The target is an ABM domain-containing protein from Acidocella, and the sequence used may be just one of its domains.

Target sequence: MLSTLIILRAKPGRENAIREALLDLAELTGLQEPGTLQLSLVQDPHDAGLFALTARCRDEAALSAYHNSDPMNRFLFFARDLLDGPMIRVAGPELFALG

The site is mostly helical, and the starting design is an 80-residue minibinder.

Starting sequence: SNKYIDRLDEVLEEKYKKIPNASERSYKRAKTLLKVSIEVPLERGDEELAKKLIEFLAKNEFKSFDDMLKKVVDFMKSVQ

Binder helix 2 runs past the target's R14, A17, A21, D81 and L82 and an acidic patch of E20, D24 and E27. Helix 4 faces the target's R74, F77 and F78. All structures and binding effects here are computed and would need experimental confirmation. Every mutation is in the binder, and each variant is built from and compared with the best design so far.

Is K15Q with T32R expected to enhance or reduce affinity?

Prediction: A large reduction, with no reliable bound pose. Binder K15, in helix 1, has no steady target contact, whereas T32 in helix 2 rests against target A17 and E20. Arginine might seem a good partner for E20, but it may be too long for this spot.

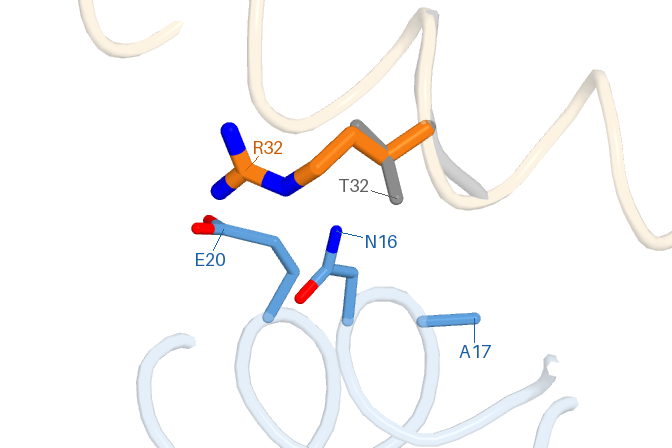
T32R overlaid on the earlier pose near target N16, A17 and E20, with the old side chain gray, the new one orange and target residues blue. Throughout, dashed lines are the polar contacts of just the one model drawn; the text follows the consensus of the predictions, so the two can differ.

Does the S37A and K71A variant outperform the best design so far?

Prediction: No, they perform alike. Serine or alanine at binder position 37 only grazes target F78, and position 71 has no lasting target contact either way, so these side chains probably contribute little.

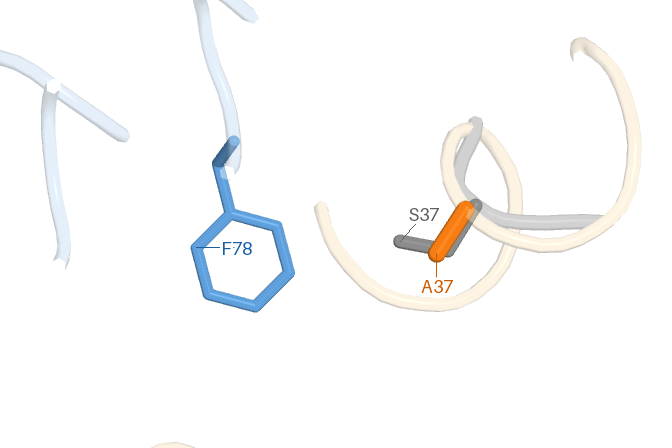
S37A beside target F78.

Do T32K and V40A weaken the interaction?

Prediction: Yes, greatly, and the complex cannot be modelled with confidence. Alanine shortens binder V40, which lies against target D81, while lysine puts another long, positive side chain at position 32. The parallel with T32R suggests crowding near target A17 and E20, though neither mutation is tested alone.

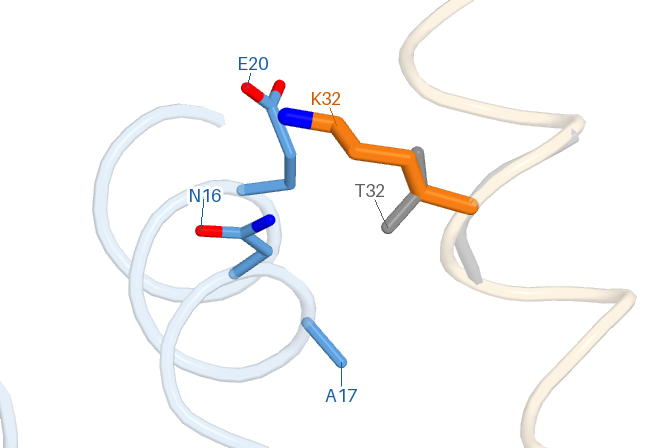
T32K overlaid on the earlier pose near target N16, A17 and E20.

What is the net effect of R25G with E39M?

Prediction: A large loss in binding, with no dependable pose. Two helix 2 salt bridges become impossible, binder R25 to target E27 and binder E39 to target R14. Glycine can also destabilize a helix, so several causes are plausible.

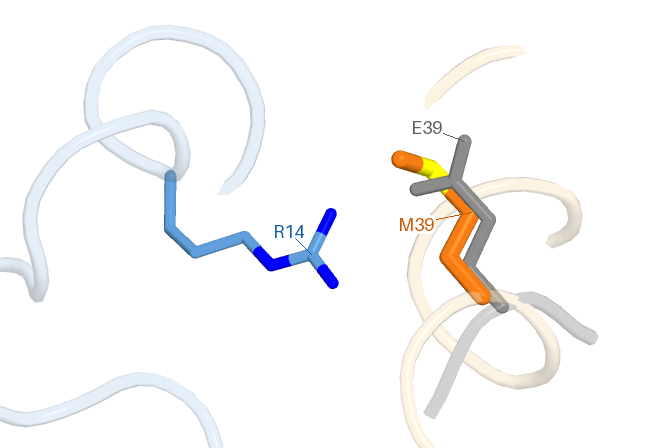
E39M overlaid on the earlier pose near target R14.

Should V40A with M76N raise or lower affinity?

Prediction: Lower it. Binder A40 still touches target D81, and N76 in helix 4 still touches target F77. However, binder V36 loses target A17, and binder K77 loses target F77. The smaller side chains probably cover less surface, and polar asparagine is a poorer match than methionine for an aromatic ring.

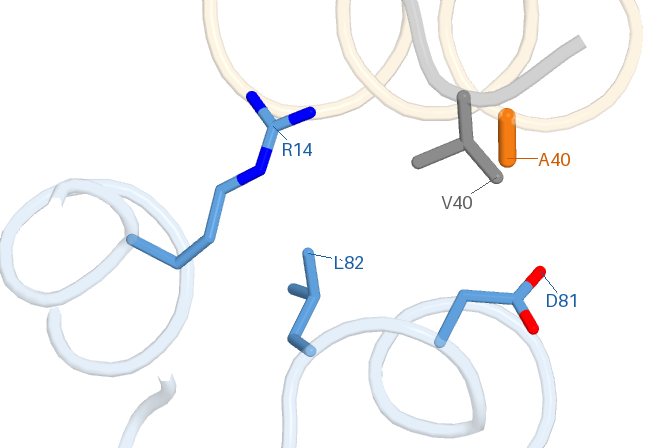
V40A among target R14, D81 and L82.

Does the R25E and R29W variant bind better than the best design so far?

Prediction: No, far worse. Binder R25 and R29 originally form salt bridges across the target's acidic patch. In the variant the pose shifts: W29 lies against target D24, L25, L28, P71 and F75, and E25 only brushes target L28 and L31. Binder K28 takes up bridges to target D24 and E27, but apparently cannot make up for the arginines.

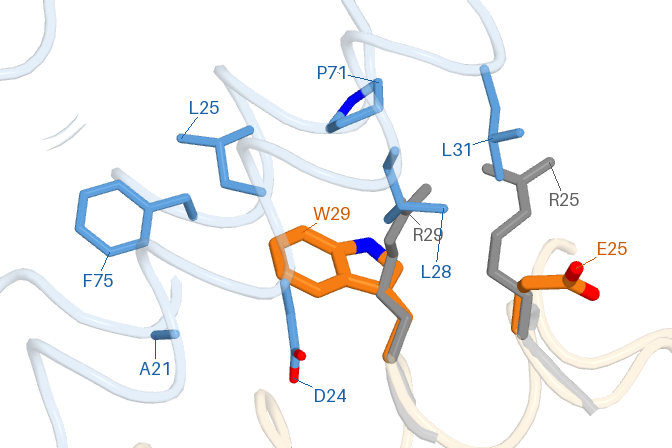
R29W and R25E near target D24, L25, L28, L31, P71 and F75, with the old binder overlaid on the new pose.

Do L33H and K70R loosen the binder's hold?

Prediction: Yes, by a wide margin. Binder L33 spans target A21 and F78, while histidine keeps only F78. R70 lies closer against target R74 than lysine does, and binder L69 loses that contact. A polar ring in a hydrophobic spot is a likely cost, and closer positive charges may add to it.

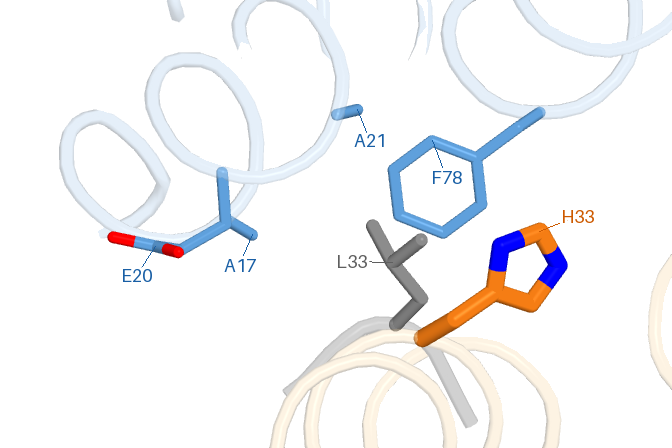
L33H among target A17, E20, A21 and F78.

What do P41L and R44K do to binding overall?

Prediction: A net gain, and both are carried forward. Binder K44 keeps the arginine's salt bridge to target D81, and position 41 has no steady target contact before or after. The contacts do not explain the gain, though replacing proline may steady helix 2.

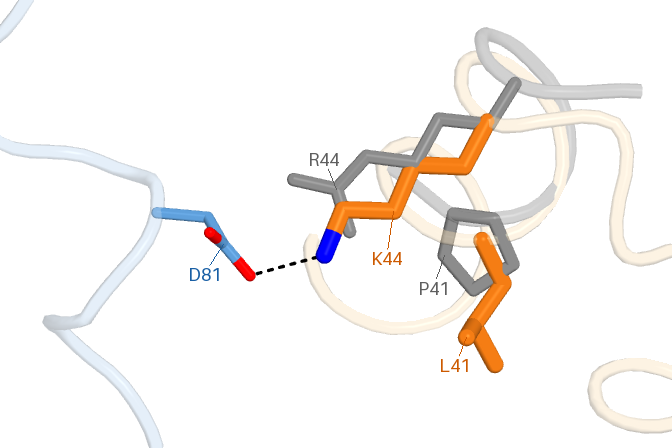
R44K and P41L, with target D81.

Is E39Y with M76I expected to enhance or reduce affinity?

Prediction: A steep reduction, leaving no trustworthy pose. Tyrosine lacks the charge that pairs binder E39 with target R14. Branched isoleucine may also fit target F77 less well than flexible methionine, and the two effects cannot be separated.

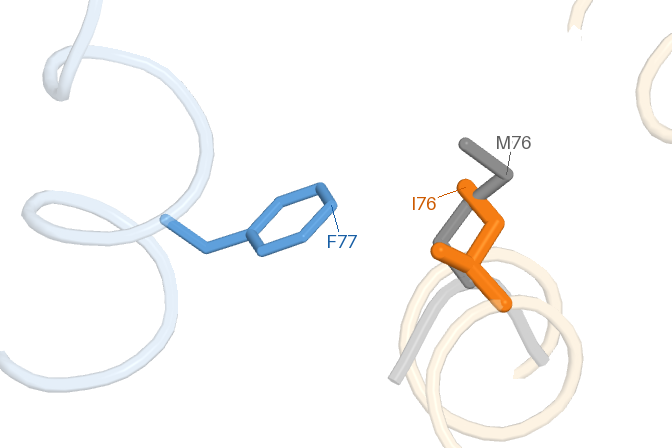
M76I overlaid on the earlier pose near target F77.

Does the E39W and V72F variant outperform the best design so far?

Prediction: No, it falls far short, and its pose is uncertain. Binder V72, which only skims target F78, becomes much bulkier, and position 39 again loses its charge. Similar results with methionine, tyrosine and tryptophan suggest that the bridge to target R14 matters, although each comes with a second mutation.

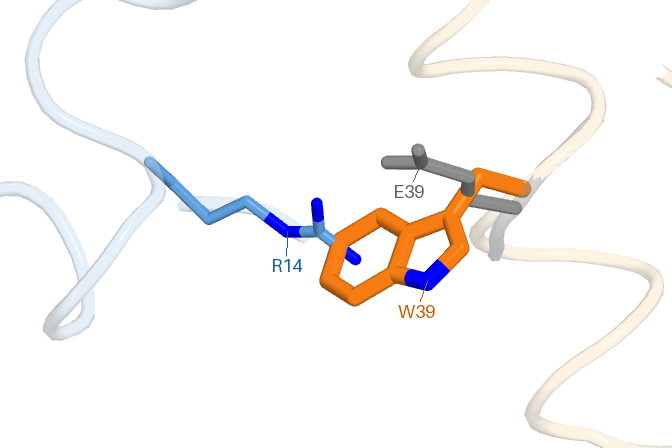
E39W overlaid on the earlier pose near target R14.

Do V36I and K70W weaken the interaction?

Prediction: No, it is essentially unaffected, so neither is kept. Binder I36 meets target R14, A17 and L82, as valine does. W70 spreads over target L28, D70, P71 and R74, far more than lysine reaches, yet the added contact brings no computed net benefit.

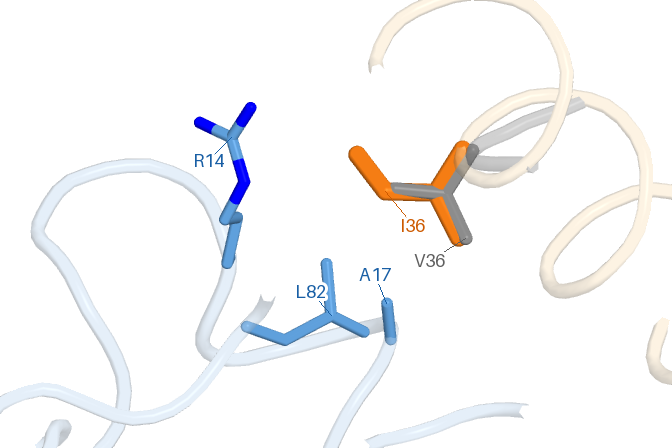
V36I among target R14, A17 and L82.

What is the net effect of S37A with L69F?

Prediction: No real change in binding. Binder position 37 again just grazes target F78. In helix 4, F69 keeps leucine's contact with target F78 but trades R74 for D24. Binder D66 loses its bonds to target R74 while L33 gains target A17 and E20, so gains and losses may cancel.

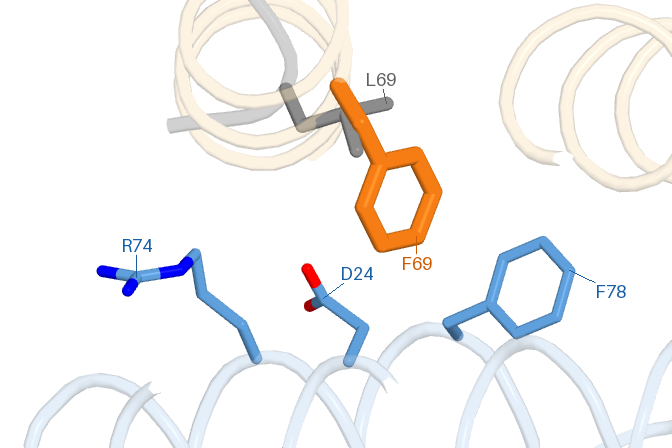
L69F among target D24, R74 and F78.

Should K70D with K77N raise or lower affinity?

Prediction: Neither. Aspartate at binder position 70 forms a salt bridge with target R74, while N77 gives up most of lysine's contact with target F77. These changes may offset each other, or both may matter little.

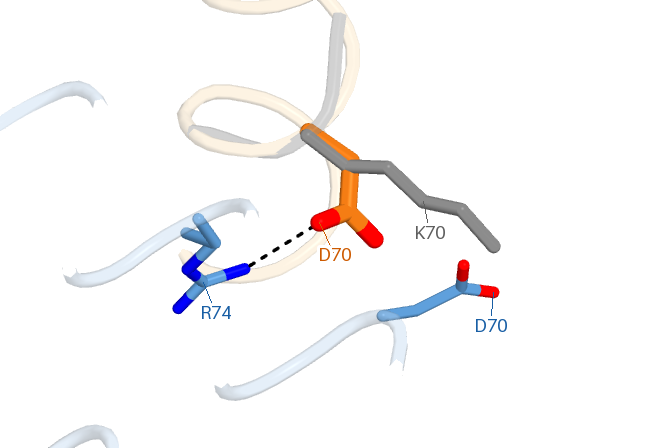
K70D near target D70 and R74.

Does the V36A and K51E variant bind better than the best design so far?

Prediction: Yes, and both mutations are carried forward. Binder A36 keeps target L82 but lets go of R14 and A17, and position 51 in helix 3 makes no steady target contact. Elsewhere, binder R29, L33 and V72 gain contacts with target D24, E20 and F78, respectively. Alanine may let the helices settle closer, though a contribution from K51E cannot be excluded.

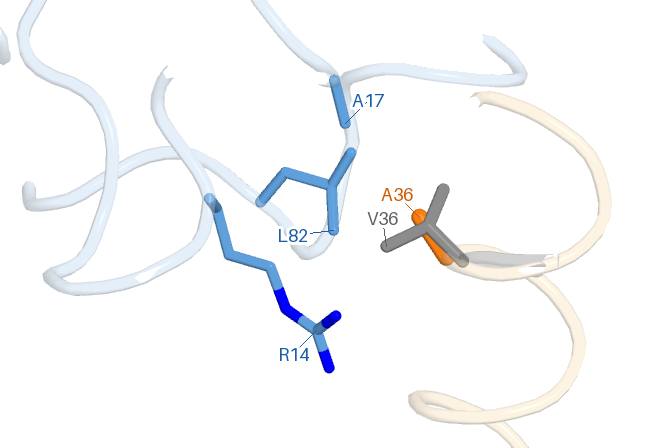
V36A among target R14, A17 and L82.

Do R29Q and V73L loosen the binder's hold?

Prediction: Yes, the interaction weakens. Binder Q29 hydrogen-bonds to the backbone of target E20, but a neutral side chain cannot reproduce arginine's salt bridges to E20, D24 and E27. Binder L73 keeps target R74 and F77 but loses F78, as does binder L33. Both charge pairing and packing probably suffer.

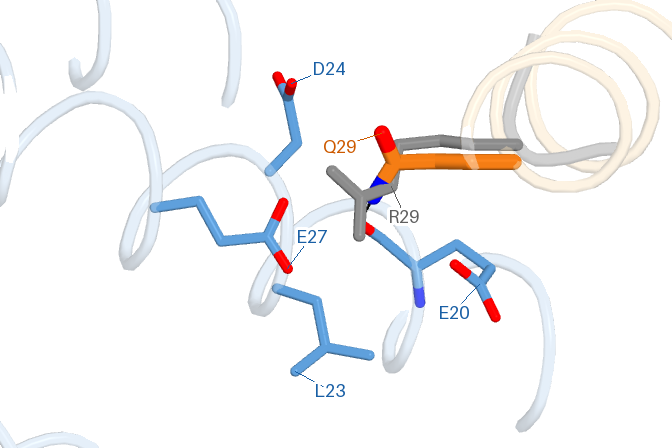
R29Q facing target E20, L23, D24 and E27.

What do E43K and M76F do to binding overall?

Prediction: A net loss. Binder F76 lies against target F77, as methionine does, while reversing the charge at position 43 breaks a salt bridge to target R14. That broken bridge is the more visible explanation, though phenylalanine may share the cost.

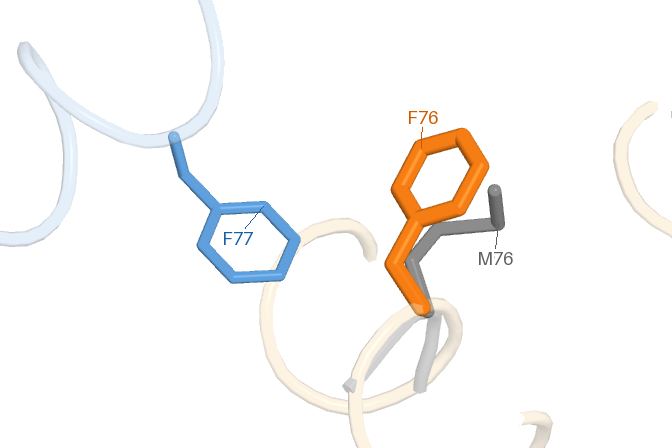
M76F beside target F77.

The best design overall carries V36A, P41L, R44K and K51E. It is predicted to bind better than the starting design, with a confidently modelled interface.

Final sequence: SNKYIDRLDEVLEEKYKKIPNASERSYKRAKTLLKASIEVLLEKGDEELAEKLIEFLAKNEFKSFDDMLKKVVDFMKSVQ

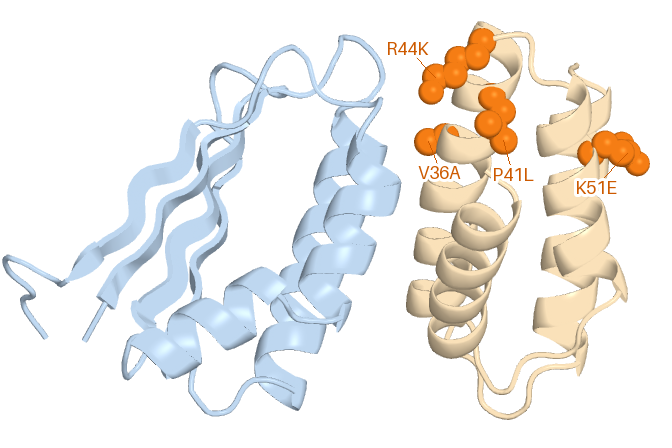
The final complex, with the target pale blue, the binder pale orange and side chains that differ from the start as orange spheres.

For this target, the predictions favor matched charges along helix 2: binder R25 and R29 against the target's acidic patch, E39 and E43 against target R14, and a positive residue at position 44 against target D81. Between these they favor compact side chains, with T32 near target A17, A36 against target L82 and V40 against target D81. Hydrophobic binder residues L33, L69, V72, V73 and M76 cover target F77 and F78, and binder D66 pairs with target R74.

Because the mutations come in pairs, the role of any single one remains an inference. With that caution, the predictions argue against removing or reversing the helix 2 charges, placing long, positive side chains at position 32, or putting polar ones at 33 and 76. Variants that add contacts at position 70 show no expected gain.